# Side-chain chemistry of a helical minibinder on a peroxiredoxin surface

## The site and the starting design

The target is a thioredoxin-dependent peroxiredoxin from Halobacteria, or possibly one domain of it. Peroxiredoxins are enzymes that use a reactive cysteine to reduce peroxides. The site is chemically mixed: a strand region exposes greasy and aromatic side chains beside a lysine, while the neighboring helices and loops bring acidic groups, an arginine and free backbone polar groups. A binder therefore has to bury hydrophobic surface and satisfy polar and charged groups within one small footprint.

Target sequence: MLDVGDDAPEFELPNQRGDSVRRSDFDGQRLVVYFYPRANTDGCTTEACEFDDAKPAFADLDAHIVGISDDPVDDLESFAGEYDLSFDLLSDEYGEVATLYESYGEKQLFGNTFDGVFRNTYVVGPEGRIEEVYEGVSPEGHAEAVLEDLE

Starting minibinder, 90 residues: LDEIRRRTRREFLEEYKGVRSLEEMEREAKRMVGRLAQRLYHVVERSSEARRIIEEMKREFREEIGGNEAAFERLMEVMDEGLRQFLEMQ

The two are predicted to dock like this:
Amino acid sequence: MLDVGDDAPEFELPNQRGDSVRRSDFDGQRLVVYFYPRANTDGCTTEACEFDDAKPAFADLDAHIVGISDDPVDDLESFAGEYDLSFDLLSDEYGEVATLYESYGEKQLFGNTFDGVFRNTYVVGPEGRIEEVYEGVSPEGHAEAVLEDLE
Amino acid sequence: LDEIRRRTRREFLEEYKGVRSLEEMEREAKRMVGRLAQRLYHVVERSSEARRIIEEMKREFREEIGGNEAAFERLMEVMDEGLRQFLEMQ
């Protein structure tokens, strides 16, 4: 995990509409950057819907939300459309941004290994530094927990 | 997804021919489920697909290896635990 006070790594990724989104687009504001393994799975859907439900409350605190996964843009477009998600979902198809945020690595099941995105969240402050870190979160209740920490 | 299911099932059934104990069954079952998870992880788009694959394999195994009830029950337990862990990784 990156630490509180570290500079948040820069990124430039397409969102679900193909539009370029940069970390530095949010300078002067707070940015919630949450990483998730796979669009349209139960956990990832729960997490995204809960962040979307909380989006007005985040906006009242001048905080924006982006979700980052290794799904391609077309899959994120379908995901956003199916669940009516309005915040930016960013495509990190090769896991490069997740790697920079120490949110990509080895998973195991019965000794078999495969690489994937970890469910980590960072809050980036107005000066582009990490203010909060959430490692290995459970989807349910996570968005509310982040919101409460910002209030 | 069906090709991954069929290939993984076939590989397991070949190894099952040599299984002579519950300990060997558990070992081979875990190898099979772990391999299935590795093959499915980047291909599965929805949790319901993983659940469907597991249920279909369970039905197929009931038809093909149901003669040893203790071994069959252990296989079902390993498959259920594997599915639970797989879904938690999403």

On the target, L109, F110 and F114 form the hydrophobic part of the site, with K107 at its edge. D42, D75 and E82 supply negative charge, and the loop from P37 to T41 lies between. In the starting design, binder helices 2 and 4 cover the hydrophobic part, while the loop after helix 2 and the start of helix 3 face the acidic part.

All structures and all changes in binding described here are computed, not measured. Each candidate carries one substitution on the reference, the best design so far.

## Helices 2 and 4 around L109 and F110

The first candidate carries E81L, in binder helix 4. The predicted effect is neutral, and the reference stays as it is. E81 already lies against target F110 through the carbon portion of its side chain, and L81 occupies the same place. Leucine is the greasier residue, but it reaches no new partner, which may be why nothing is gained.

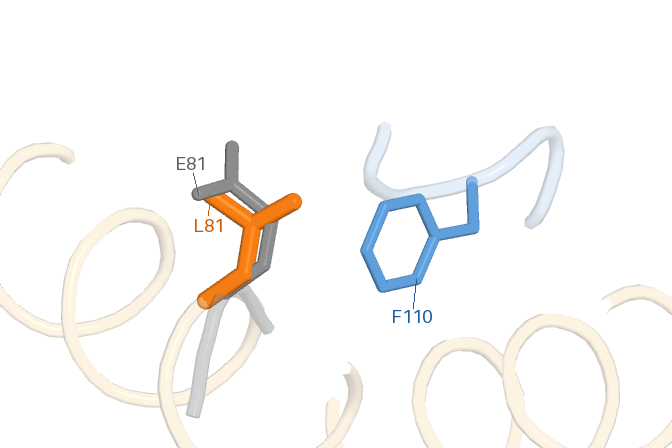
Close-up of E81L beside target F110, with the old side chain in gray, the new one in orange and the target in blue. In every panel, a dashed line is a polar contact in that particular model; only those that persist from model to model count as bonds in the text.

The next candidate carries F86I, also in helix 4. The predicted effect is strongly negative, and the substitution is not kept. F86 makes only light contact with target L109, yet with I86 the model no longer settles on a reliable docked arrangement. Isoleucine is hydrophobic too, so the loss may reflect the smaller, non-aromatic side chain; the slight contact with L109 does not by itself explain so large an effect.

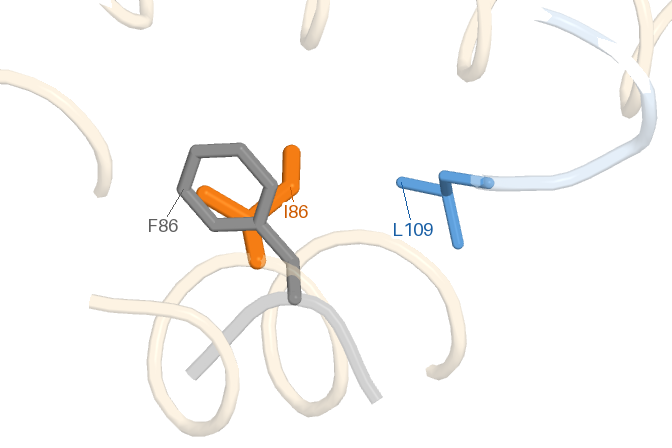
Close-up of F86I in binder helix 4, with target L109 drawn.

G34N follows, in helix 2. It is predicted to impair binding severely, and G34 remains in the reference. This glycine lies close to target L109, F110 and N112, touching each only lightly. With N34 the docked arrangement becomes unreliable. A plausible reason is size: glycine has no side chain, and asparagine adds a polar one where the two surfaces run close together.

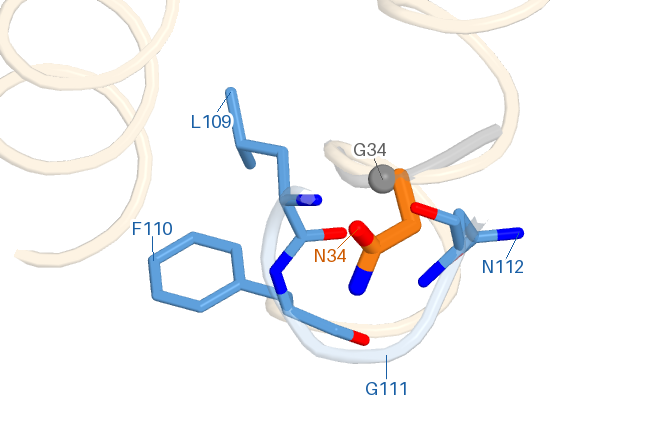
Close-up of G34N laid onto the earlier design's pose, with target L109, F110, G111 and N112 drawn.

## The end of helix 4 and the loop near D75

M89L changes a residue near the end of helix 4. It is predicted to improve binding, and it is carried forward into the reference. M89 packs against target L109 and F114, while its backbone hydrogen-bonds to K107. L89 keeps all of this and also packs against K107. The gain may come from leucine's compact hydrophobic side chain filling this spot a little better.

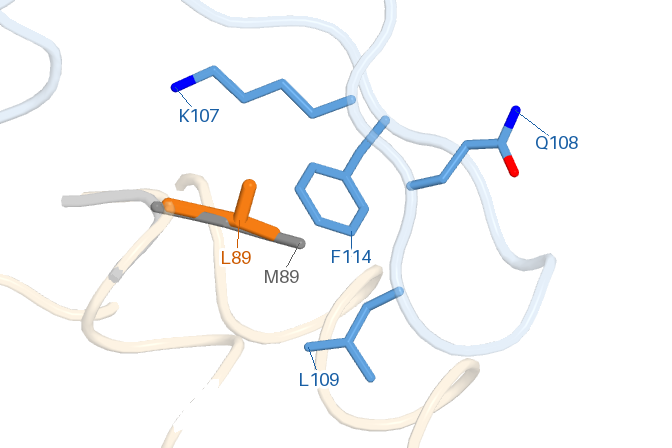
Close-up of M89L, with target K107, Q108, L109 and F114 drawn.

E45V lies in the loop after helix 2. The predicted effect is negative, and E45 is retained. This glutamate sits near target D75, which carries the same charge, so a neutral residue might look attractive. V45 does pack against R38 and N40 and forms a backbone-to-backbone hydrogen bond with T41. Elsewhere, however, binder S47 loses its packing on D42 and its hydrogen bond to the D42 backbone, and R51 loses its salt bridge with D42. Those losses probably outweigh the local gains.

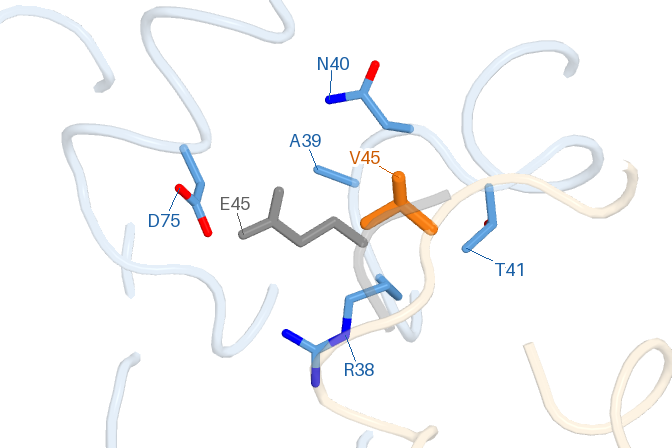
Close-up of E45V, with target R38, A39, N40, T41 and D75 drawn.

E88K reverses a charge in helix 4. Predicted binding is essentially unchanged, and the reference stands. Neither E88 nor K88 holds a steady contact with the target, which fits the lack of effect.

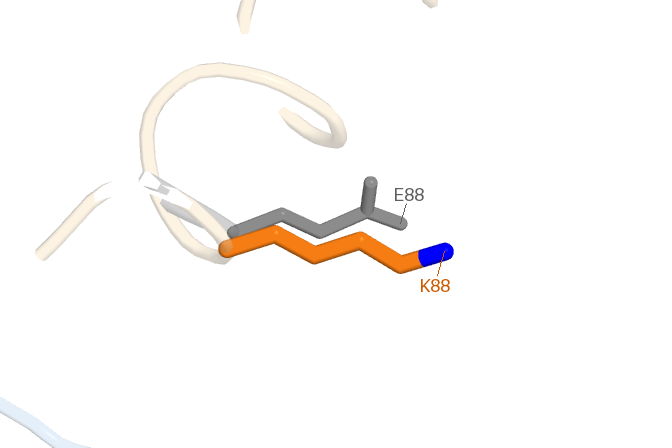
Close-up of E88K in binder helix 4, where no target residue is close enough to be drawn.

## Helices 2 and 4 around F114

Q38T shortens a polar side chain in helix 2. The predicted effect is negligible, and Q38 stays. The Q38 side chain hydrogen-bonds to the backbone of target T113 and packs against F114. T38 gives up the hydrogen bond and only brushes N112, T113 and F114. The contacts alone would suggest a loss, so they do not explain this result; the hydrogen bond may simply contribute little to the prediction.

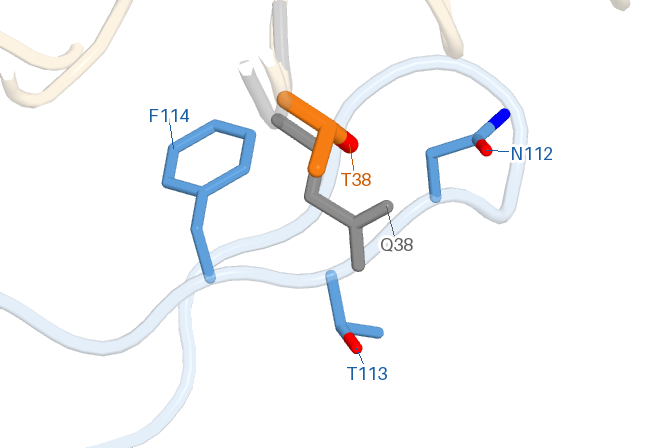
Close-up of Q38T, with target N112, T113 and F114 drawn.

L89Q returns to the position already changed to leucine. It is predicted to impair binding, and L89 is kept. Q89 retains the backbone hydrogen bond to K107 and the packing on K107 and F114, and its side chain adds a hydrogen bond to the backbone of Q108. It loses the packing on L109, and binder Q38 no longer packs on F114. A polar side chain appears to be a poor exchange for a greasy one here, even with a new hydrogen bond.

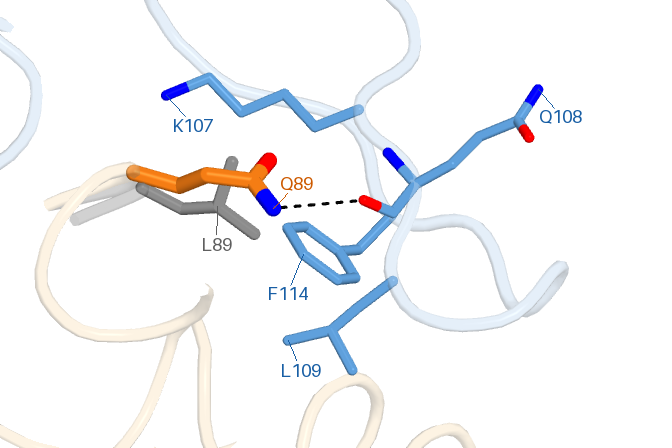
Close-up of L89Q, with target K107, Q108, L109 and F114 drawn.

## From the R38 loop to the glycine of helix 4

V44Y places an aromatic residue in the loop after helix 2. The predicted effect is strongly negative, so V44 remains. V44 makes only slight contact with target R38, and with Y44 the model finds no dependable docked arrangement. The larger tyrosine may be hard to fit between the loop and the target.

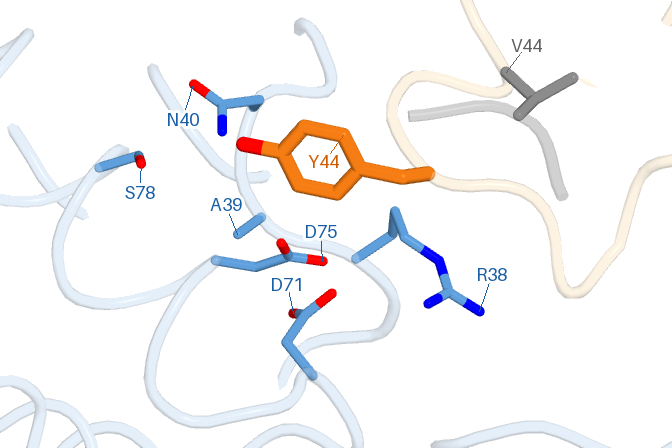
Close-up of V44Y laid onto the earlier design's pose, with target R38, A39, N40, D71, D75 and S78 drawn.

Y41M removes an aromatic ring and its hydroxyl from helix 2. It is predicted to impair binding severely, and the reference keeps Y41. The tyrosine side chain hydrogen-bonds to target K107 and packs against K107, F114 and G116. With M41 the predicted docking is no longer trustworthy. Methionine is flexible and hydrophobic but lacks both the ring and the hydroxyl; either loss, or both, could matter.

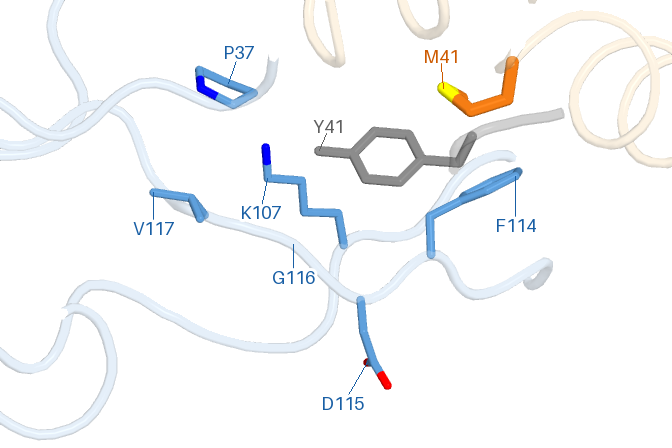
Close-up of Y41M, with target P37, K107, F114, D115, G116 and V117 drawn.

G82I puts a branched side chain on helix 4. Here too the predicted effect is strongly negative, and G82 stays. The glycine just touches target L109 and F110. I82 is hydrophobic, as its neighbors on the target are, yet the docked arrangement is lost, so bulk rather than polarity is the likelier problem.

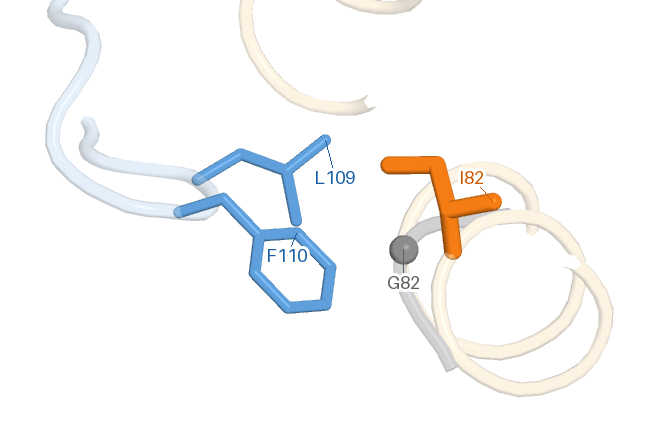
Close-up of G82I, with target L109 and F110 drawn.

## The C-terminus and the contact with D42

Q90I alters the binder's final residue. It is predicted to improve binding, and I90 joins the reference. Q90 packs on target T41, and its backbone hydrogen-bonds to R119. I90 still packs on T41, but its backbone now hydrogen-bonds to T41 instead. Elsewhere, the backbones of binder Y41 and V44 each gain a hydrogen bond to R38, while S47 loses its hydrogen bond to D42 itself but keeps the one to the D42 backbone. The added hydrogen bonds to the R38 loop may account for part of the gain.

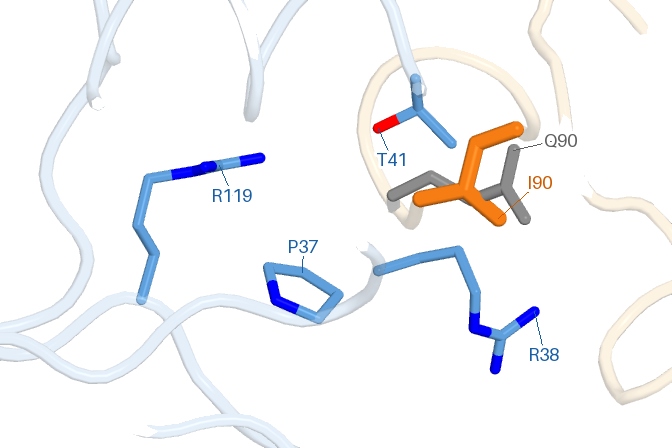
Close-up of Q90I, with target P37, R38, T41 and R119 drawn.

S47D adds a negative charge at the start of helix 3. The predicted effect is close to nil, and S47 is retained. D47 preserves both the packing on target D42 and the side-chain hydrogen bond to its backbone, but it brings two negative charges together. The preserved contacts may offset that repulsion.

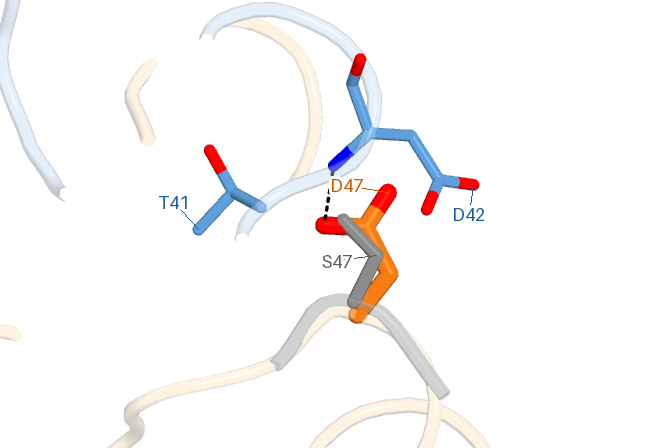
Close-up of S47D, with target T41 and D42 drawn.

## Helix 2 beside N112 and helix 4 beside L109

R35S trades a long charged side chain in helix 2 for a small polar one. Predicted binding barely moves, and R35 stays. Both residues only graze target N112, so there is little contact to lose.

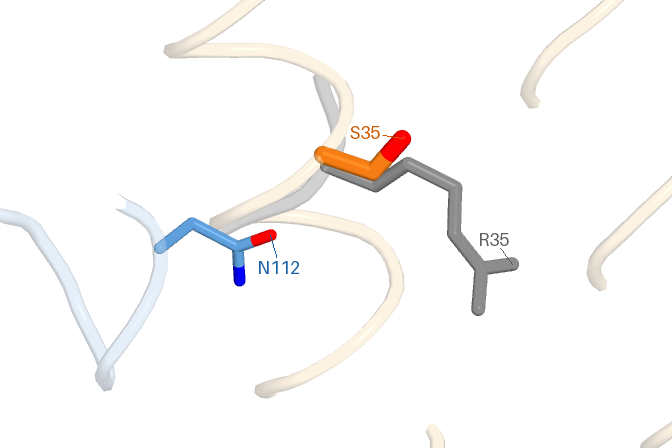
Close-up of R35S, with target N112 drawn.

L89W tests a large aromatic residue near the end of helix 4. It is predicted to impair binding severely, and L89 holds its place. W89 keeps the backbone hydrogen bond to K107 and the packing on K107 and F114. It loses the contact with L109, as does binder F86, while E81 gains packing on F110. Tryptophan is probably too bulky for this spot.

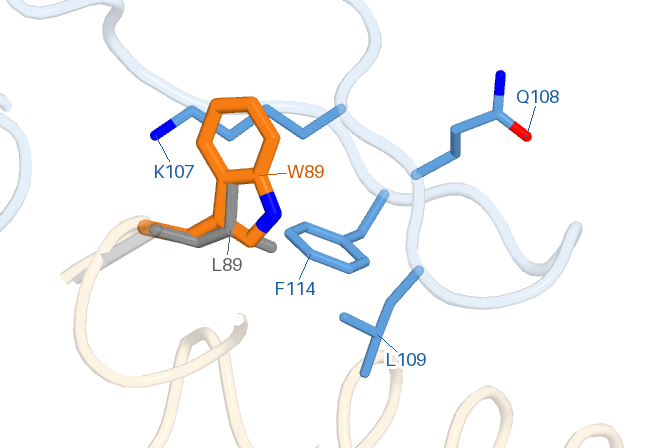
Close-up of L89W, with target K107, Q108, L109 and F114 drawn.

## The final design

The best design is the starting minibinder with M89L and Q90I. Its predicted binding is far better than that of the start, and its modelled interface is confident.

Final minibinder: LDEIRRRTRREFLEEYKGVRSLEEMEREAKRMVGRLAQRLYHVVERSSEARRIIEEMKREFREEIGGNEAAFERLMEVMDEGLRQFLELI

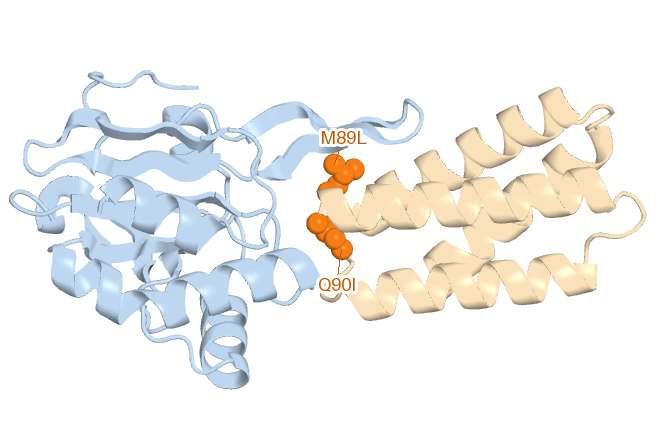
The whole final complex, with the target in pale blue, the binder in pale orange and the side chains that differ from the start, L89 and I90, as orange spheres.

## What this target wants from a binder

The predictions favor a hydrophobic core over target L109, F110 and F114. At binder position 89, a medium-sized greasy side chain suits best: leucine surpasses methionine, while glutamine and tryptophan both lose the L109 contact and fare worse. F86 should stay aromatic as far as the single variant there shows, and Y41 is best left as tyrosine, next to K107 and F114.

Close approach also needs room. Glycine is favored at positions 34 and 82, and valine over tyrosine at 44. At the C-terminus, isoleucine is favored over glutamine beside T41, although contacts elsewhere shift with it.

Around D42, the predictions favor keeping the contacts of S47 and R51. E45V, which loses them, is predicted to bind less well, even though it relieves a like-charge pairing with D75. Positions 35, 38, 47, 81 and 88 tolerate the single substitution tried at each, so they look like poor places to seek large gains. What to avoid is added bulk at the tight positions, a polar side chain at position 89, and any local gain that costs the D42 contacts.